Mutating an antibody Fv against an anti-sigma factor antagonist

The target is the anti-sigma factor antagonist from a Rhodospirillales bacterium: MDLPSETTGDIVIISPAGRIDHNSAEVFTDAIVSHVDNCAESNQKAIIDMSGVTYMSSVGLRALMIAAKRSKELDVQIVVAGMQPEMKEIFEISRFHLIFDTYASVFDATTELSQ

The starting Fv, with heavy (H:) and light (L:) chains each numbered sequentially, is: VH: QVQLVETGGGLVQPGGSLRLSCEASEITFSIHVMTWVRQAPGKGLEWVSLIFNIGYDSLSDSLKGRFTVSRDNSKNTMNLEMNSLRAGDTAVYYCARFSNGSRHAMDVWGQGTTVTVSS VL: AIQLTQSPSSLSASVGDRVTITCQATHDIENFLNWYQQKPGKAPKLLIYDASNLHTGVPSRFSGSGFGTTFTFTISSLQPEDIATYFCHQLRSTRMIFGPGTKVEIK

Here is the predicted structure of the unmutated complex.
């Protein structure tokens, strides 16, 4: 499946939605890594807008870790925004806030990345 | 009970290299995020790097390209490869462990190993 | 990037005094702030995690409070063994940063 995305200046906003579990995690991994690769080719930064994500399993978190490793390899800045309370708790317990800088909203993330 | 021991410090000339090791006595080493923190003489604490148990690592921006962090969970060790050393890298280097669960803290620290970079 | 300041940079107090140290962050870090004690020649030791929770085995005279950008660390009754430098540390961002430290001495 393709992840909806939107570009504003040099920032790409990637908007997954729904549940990311065993059924969707492989497709999610491929899509998010493809976005990271495209950002590298175009000298863009990425925001993952998590506001539409209601659940993410451990396999979904692994997908994000793969994307983070790829973004580090390619020197692509990637951040996370808009997590629902349950998702925010999952990130904190998993220490993913040490992997991705996180923001309350896409607006906050965009403001920070526009420096 | 839980102990971290750093080794590999010493005197080195500018441009030289050192490899630091941190060995843990705890059998659950393989499930912890690990960090390196350094402290120059008379100065504050400076984060150097972190490494997740399953492969993600990061370093302080000023050290990228010169330092590399790695771990070997089968030996309960974390390593810091330091290259192109400068006088400003002179410090005590501590390894530290992140707590598990909902706590967000480095709850176990080693005693440190001293690196001195001088001509 | 998030920066931390601490005030004061040093202080002297008498045994039994109440000591207060403030840590300020340039960005909202929620409660992702910890306090460490470092005695001369020793490794740092965790005292307080997540702004206000006492780490196991830490004396109850130590406390912390705050949320967002302003955090306070308090020693309710200073003891001779509390001579140390105290550091705040934020863990909200991928660039974990320590405050510059506050040196506490006995008059």
């Amino acid at each position: 499946m393709d992840l909806p995305s939107e570009t504003t200046g040099d920032i790409v906003i990637i908007s997954p939605a729904g549940r990311i579990d065993h059924n969707s995690a492989e497709v999610f991994t491929d899509a998010i890594v493809s976005h990271v690769d495209n950002c590298a080719e175009s000298n863009q930064k990425a925001i993952i807008d998590m506001s539409g994500v209601t659940y993410m399993s451990s396999v979904g978190l692994r997908a994000l870790m793969i994307a983070a490793k790829r973004s580090k390899e390619l020197d692509v800045q990637i951040v996370v925004a808009g997590m629902q309370p349950e998702m925010k708790e999952i990130f904190e317990i998993s220490r993913f806030h040490l992997i991705f800088d996180t923001y309350a909203s896409v607006f906050d993330a965009t403001t920070e990345l526009s420096q | 009970q839980v102990q971290l021991v750093e080794t590999g410090g010493g005197l080195v000339q500018p441009g030289g290299s050192l490899r630091l090791s941190c060995e843990a006595s705890e059998i659950t080493f393989s499930i912890h995020v690990m960090t390196w923190v350094r402290q120059a003489p008379g100065k504050g604490l400076e984060w150097v790097s972190l490494i997740f148990n399953i492969g993600y690592d990061s370093l302080s921006d000023s050290l990228k390209g010169r330092f590399t962090v790695s771990r070997d969970n089968s030996k309960n060790t974390m390593n810091l490869e330091m290259n192109s050393l400068r006088a400003g890298d002179t410090a005590v280097y501590y390894c530290a462990r992140f707590s598990n669960g909902s706590r967000h803290a480095m709850d176990v620290w080693g005693q440190g190993t001293t690196v001195t970079v001088s001509s | 990037a998030i920066q931390l300041t601490q005030s004061p940079s040093s202080l002297s107090a008498s045994v039994g005094d109440r000591v207060t140290i403030t840590c300020q962050a340039t960005h909202d870090i929620e409660n992702f702030l910890n306090w460490y004690q470092q005695k001369p020649g020793k490794a740092p030791k965790l005292l307080i995690y997540d702004a206000s929770n006492l780490h196991t085995g830490v004396p109850s005279r130590f406390s912390g409070s705050g949320f967002g950008t302003t955090f306070t660390f308090t020693i309710s009754s200073l003891q001779p063994e509390d001579i140390a430098t105290y550091f705040c540390h934020q863990l909200r961002s991928t660039r974990m940063i320590f405050g510059p430290g506050t040196k506490v001495e006995i008059k």

All structures and binding effects described here are computed, and none has been measured.

1. L:Glu30Met is computed to be strongly unfavorable, so the starting Fv remains the working design. In CDR-L1, the glutamate forms a salt bridge with target Lys88 while lying near the like-charged target Glu92. The variant cannot be placed reliably on the target, so its contacts are unknown, but losing the salt bridge plausibly outweighs any relief from repulsion.

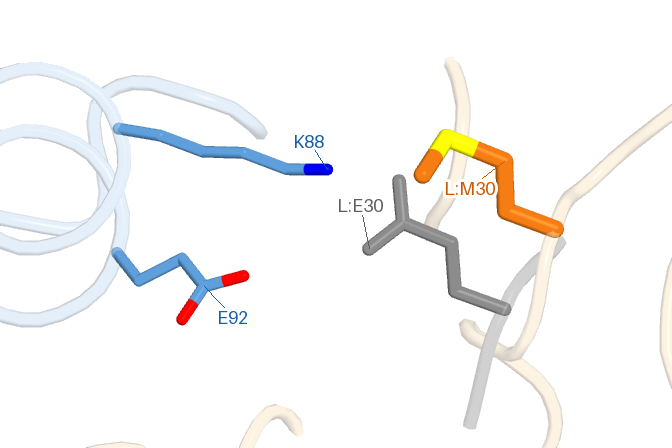
L:Glu30Met, with the old side chain in gray, the new one in orange, and target Lys88 and Glu92 in blue. In every panel, a dashed line is a polar contact in that particular model; some don't hold up in repeat predictions, and the text doesn't count them.

2. H:Arg103Ile is expected to enhance affinity and joins the working design. This CDR-H3 position hydrogen bonds to target Arg95 through its backbone both before and after, so the contacts do not explain the gain. Removing a positive charge beside the target's arginine may help.

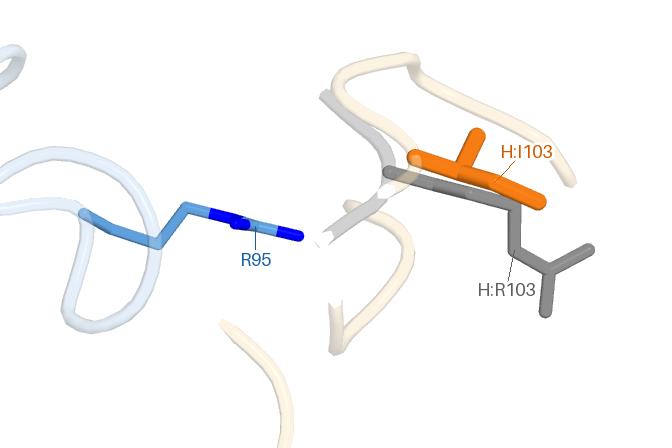
H:Arg103Ile beside target Arg95.

3. With H:Tyr56Ile, computed binding goes down sharply, and the mutation is dropped. The CDR-H2 tyrosine lies across target Met65, Ala68, Lys69 and Ile99, all in helices. Isoleucine reaches only Met65 and Lys69, and neighboring H:Asp57 loses its salt bridge to target Lys72. A short, branched side chain seems unable to cover this patch as the ring does.

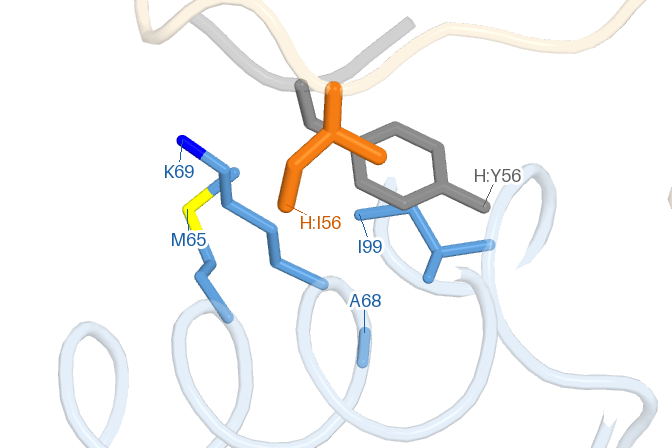
H:Tyr56Ile with target Met65, Ala68, Lys69 and Ile99.

4. The H:Tyr56His variant is expected to be a much weaker binder, so tyrosine stays. Histidine retains target Met65 and Ile99 but gives up Ala68 and Lys69. Aromaticity alone appears insufficient when the ring is smaller and more polar.

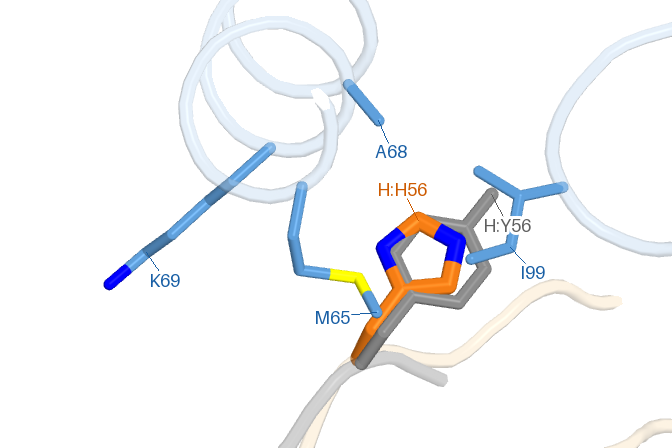
H:Tyr56His with target Met65, Ala68, Lys69 and Ile99.

5. L:Arg92Asn is expected to reduce affinity greatly and is set aside. The CDR-L3 arginine hydrogen bonds to both the backbone and side chain of Thr102, in a target loop. Asparagine only grazes target His97 and Thr102, and nearby L:Thr94 loses its packing against target Leu98 and Asp101. The amide is probably too short to replace those bonds.

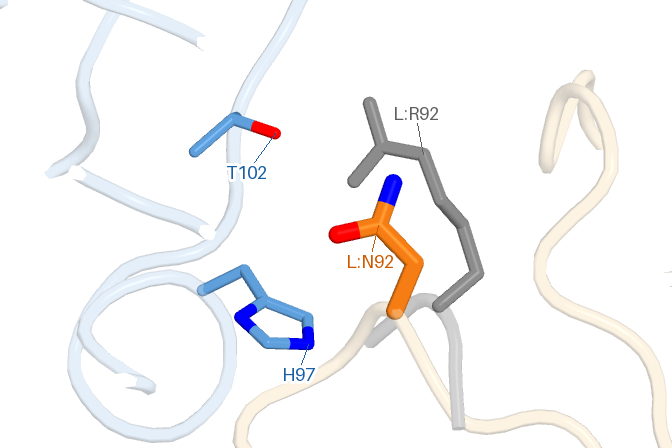
L:Arg92Asn near target His97 and Thr102.

6. L:Arg92His is computed to be unfavorable, leaving the working design unchanged. The hydrogen bonds to target Thr102 disappear, and histidine merely brushes target His97. This again suggests a need for arginine's reach, and perhaps its charge.

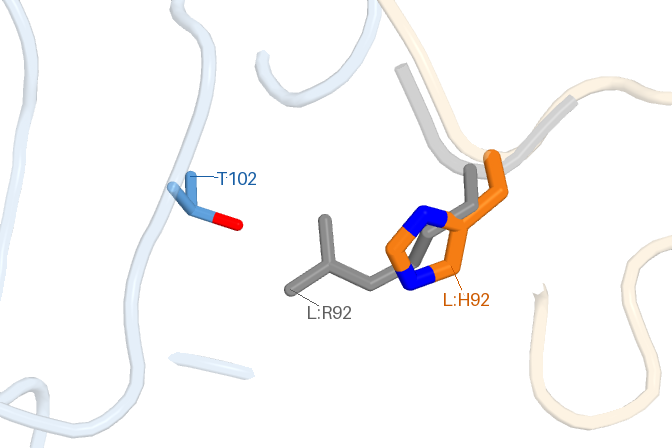
L:Arg92His beside target Thr102.

7. For L:Thr94Ile, computed binding goes down, and threonine is retained. Isoleucine still rests against target Leu98, Ile99 and Phe100, but loses threonine's packing and its backbone and side-chain hydrogen bonds with target Asp101. H:Phe52 also loses its packing with target Leu98, and L:Arg92 its bond to the backbone of target Thr102. The hydroxyl likely anchors CDR-L3 to the aspartate in a way a hydrocarbon cannot.

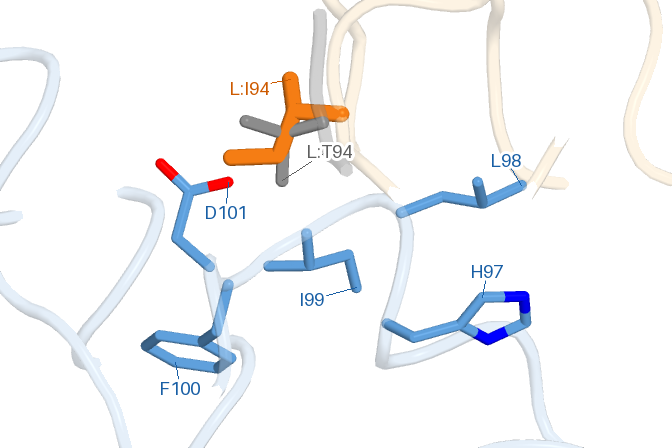
L:Thr94Ile along the target stretch from His97 to Asp101.

8. L:Arg92Glu is expected to give a far weaker binder and is discarded. No dependable model of the complex emerges, so the new contacts cannot be read. Glutamate reverses the charge, and its side chain cannot donate the hydrogen bonds that arginine gives target Thr102, which may account for the loss.

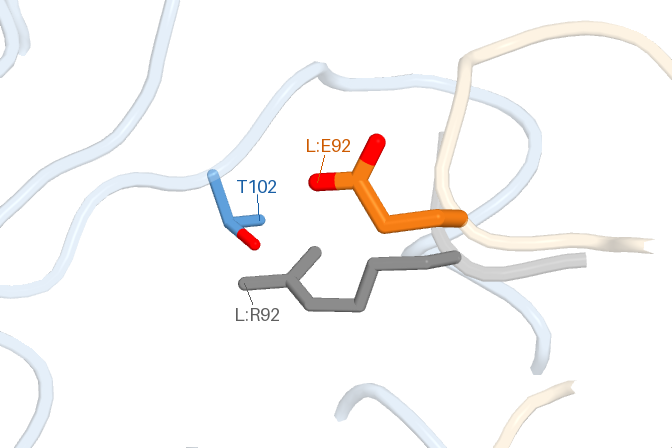
L:Arg92Glu with target Thr102.

9. H:Phe52Leu + L:Ser93Gly + L:Thr94Ser is computed to be highly unfavorable, and none is kept. H:Phe52 in CDR-H2 touches target Arg95, Leu98 and Ile99, whereas leucine keeps only Ile99. L:Gly93 replaces serine's glancing contacts with backbone hydrogen bonds to target His97 and Asp101. L:Ser94 trades threonine's packing and Asp101 bonds for a backbone bond to target Leu98. Elsewhere some new packing appears, but H:His104 loses its hydrogen bond to target Arg95. The new contacts apparently fail to repay those lost, although no single mutation can be blamed.

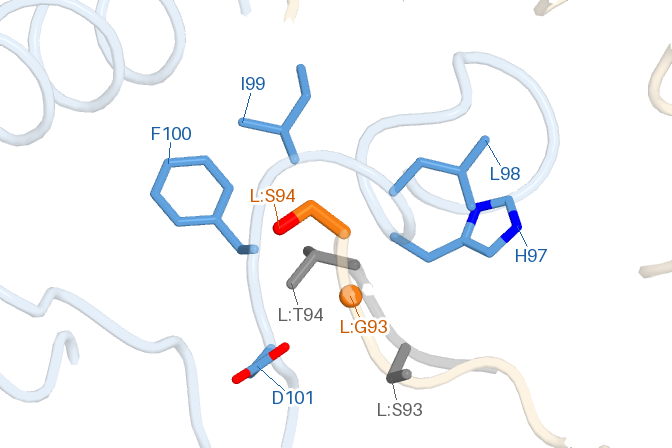
L:Ser93Gly + L:Thr94Ser with target His97 through Asp101.

10. Computed binding goes up with L:Leu91Val, which is carried forward. In the working design, this CDR-L3 leucine only skims target His97 and Leu98. Valine makes a backbone hydrogen bond to His97, as leucine did in the starting Fv. The smaller, beta-branched side chain may help the backbone settle into that geometry.

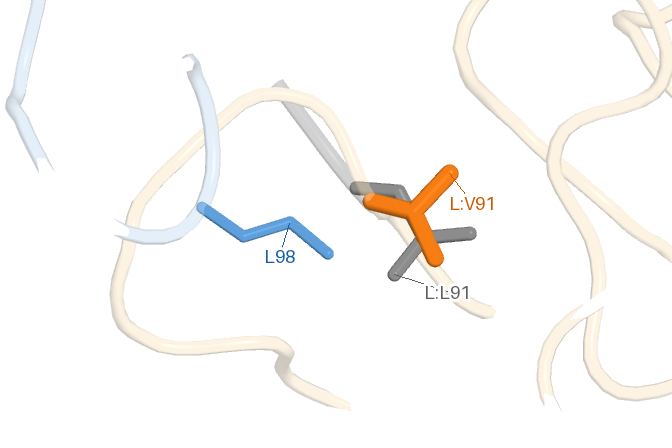
L:Leu91Val near target Leu98.

11. H:Ile54Thr + H:Phe98Tyr + H:His104Gln is expected to be a stronger binder and becomes the working design. H:Thr54 in CDR-H2 exchanges contact with target Met65 for a backbone hydrogen bond to target Lys69. In CDR-H3, H:Tyr98 sits against target Arg95 and Leu98, as phenylalanine did. H:Gln104 keeps histidine's packing against Arg95 without the hydrogen bond, and bonds to the backbone of target Glu92 in place of packing against that residue. L:Arg92 gains a salt bridge to target Glu92. Better polar pairing may explain the gain, but the credit belongs to the set.

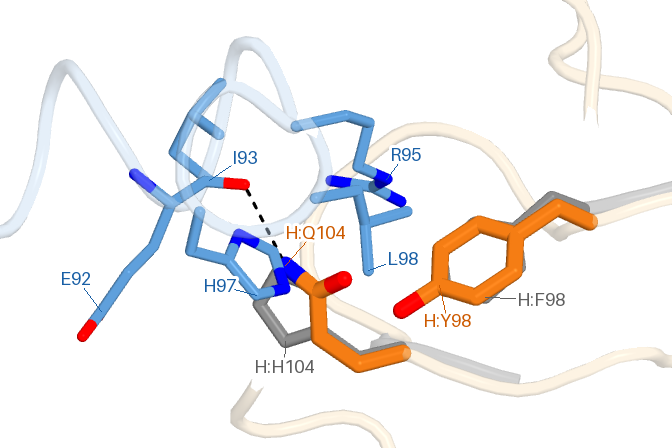
H:Phe98Tyr + H:His104Gln with target Glu92, Ile93, Arg95, His97 and Leu98.

12. H:Tyr98Val is expected to reduce affinity and is not adopted. Valine loses target Leu98 and scarcely reaches Arg95. L:Arg92 also swaps its salt bridge with target Glu92 for a bond to the backbone of target Thr102. A large ring seems necessary to span Arg95 and Leu98.

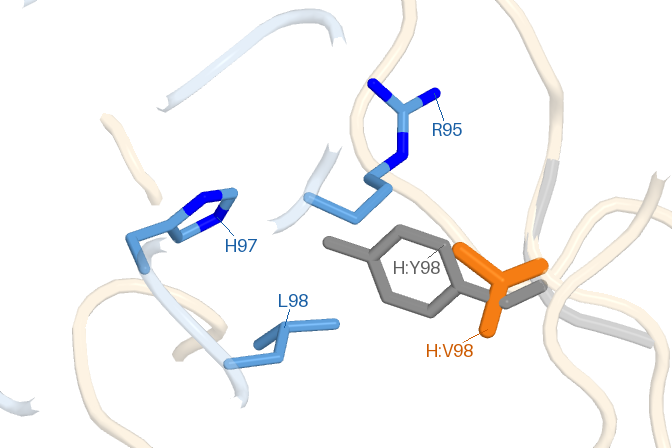
H:Tyr98Val with target Arg95, His97 and Leu98.

13. With H:Val33Ile + H:Leu50Tyr + H:Tyr98Asn, computed binding goes down steeply, and the working design stands. H:Ile33 in CDR-H1 preserves valine's contact with target Arg95. H:Tyr50 turns a marginal contact with target Leu98 into packing and a hydrogen bond to its backbone. H:Asn98, however, makes no lasting contact, and the L:Arg92 salt bridge disappears. Losing the H:Tyr98 ring is a plausible cause, given the previous variant, though the other mutations may contribute.

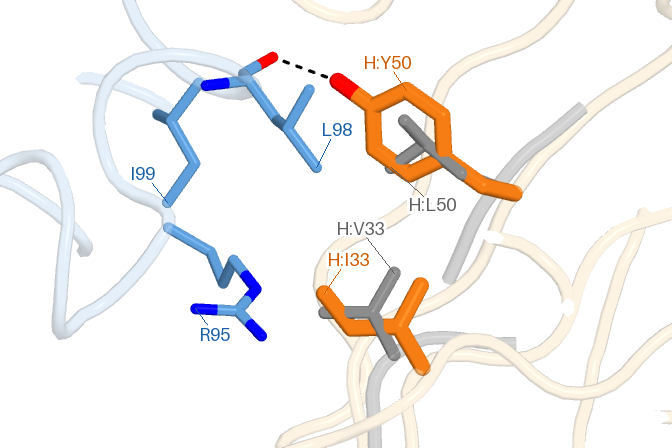
H:Val33Ile + H:Leu50Tyr with target Arg95, Leu98 and Ile99.

14. H:Tyr56Gln is computed to be very unfavorable and is left out. Glutamine holds none of tyrosine's contacts with target Met65, Ala68, Lys69 and Ile99. The H:Thr54 bond to Lys69 and the L:Arg92 salt bridge also go. A flexible polar chain seems poorly suited to this largely nonpolar surface.

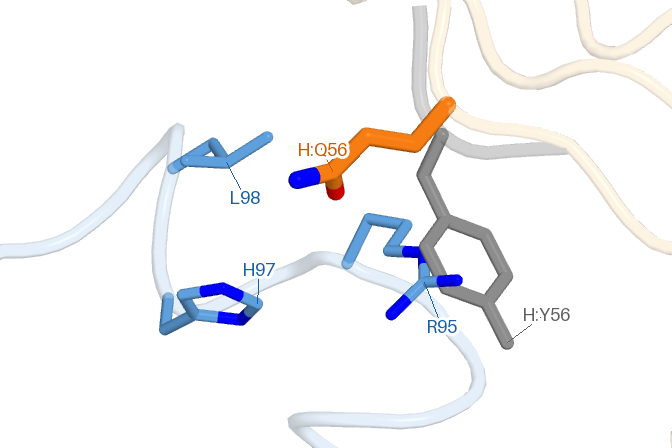
H:Tyr56Gln, with the old binder laid onto the new pose and target Arg95, His97 and Leu98 drawn.

15. H:Phe52Tyr + H:Asp57Tyr + L:Arg92Asn is expected to be a much weaker binder and is rejected. Its position on the target is too uncertain to assign contacts. The mutations remove the charges that pair with target Lys72 and Glu92, and add a hydroxyl to the ring that meets target Arg95, Leu98 and Ile99. L:Arg92Asn was already strongly unfavorable alone in an earlier background, but the contributions here cannot be separated.

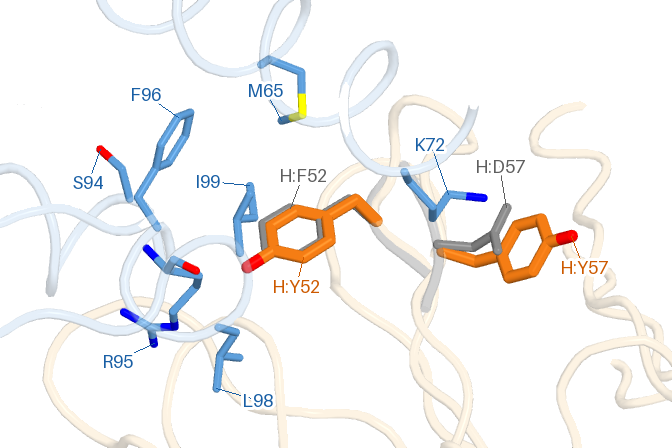
H:Phe52Tyr + H:Asp57Tyr laid onto the earlier design's pose, with target residues including Met65, Lys72, Arg95, Leu98 and Ile99.

The best design is variant 11, which carries H:Ile54Thr + H:Phe98Tyr + H:Arg103Ile + H:His104Gln + L:Leu91Val and is expected to be a much stronger binder than the starting Fv: VH: QVQLVETGGGLVQPGGSLRLSCEASEITFSIHVMTWVRQAPGKGLEWVSLIFNTGYDSLSDSLKGRFTVSRDNSKNTMNLEMNSLRAGDTAVYYCARYSNGSIQAMDVWGQGTTVTVSS VL: AIQLTQSPSSLSASVGDRVTITCQATHDIENFLNWYQQKPGKAPKLLIYDASNLHTGVPSRFSGSGFGTTFTFTISSLQPEDIATYFCHQVRSTRMIFGPGTKVEIK

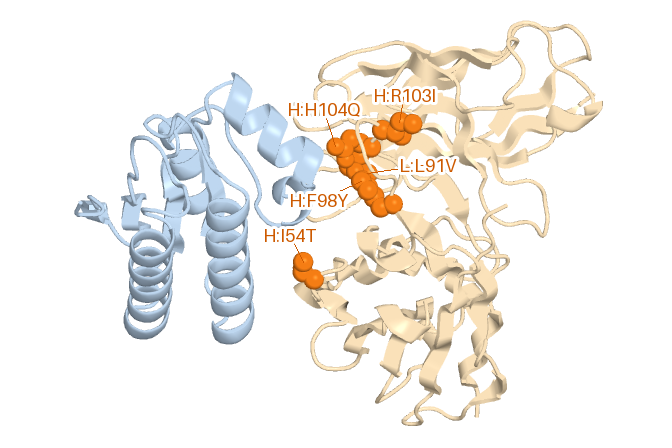
The final complex, with the target in pale blue, the binder in pale orange and the side chains that differ from the start as orange spheres.

The predictions favor a binder that surrounds target Arg95, Leu98 and Ile99 with large aromatic rings. The clearest case is tyrosine at H:56, which also covers target Met65, Ala68 and Lys69. Tyrosine or phenylalanine suits H:98, and H:Phe52 is probably worth keeping, though it was changed only in combinations. CDR-H3 holds target Arg95 through backbone hydrogen bonds from H:Ser99, H:Gly101 and H:103, where isoleucine is preferred to arginine.

Around this core, the predictions favor arginine at L:92 to reach target Thr102 or Glu92, threonine at L:94 for target Asp101, and the compact valine at L:91 beside target His97. Acidic side chains at L:30 and, less certainly, H:57 pair with target Lys88 and Lys72, while H:Thr54 and H:Gln104 are supported only as part of a set. The predictions argue against shrinking the rings, removing the charged partners or making L:94 nonpolar, and new hydrogen bonds elsewhere did not rescue variants that gave up a ring.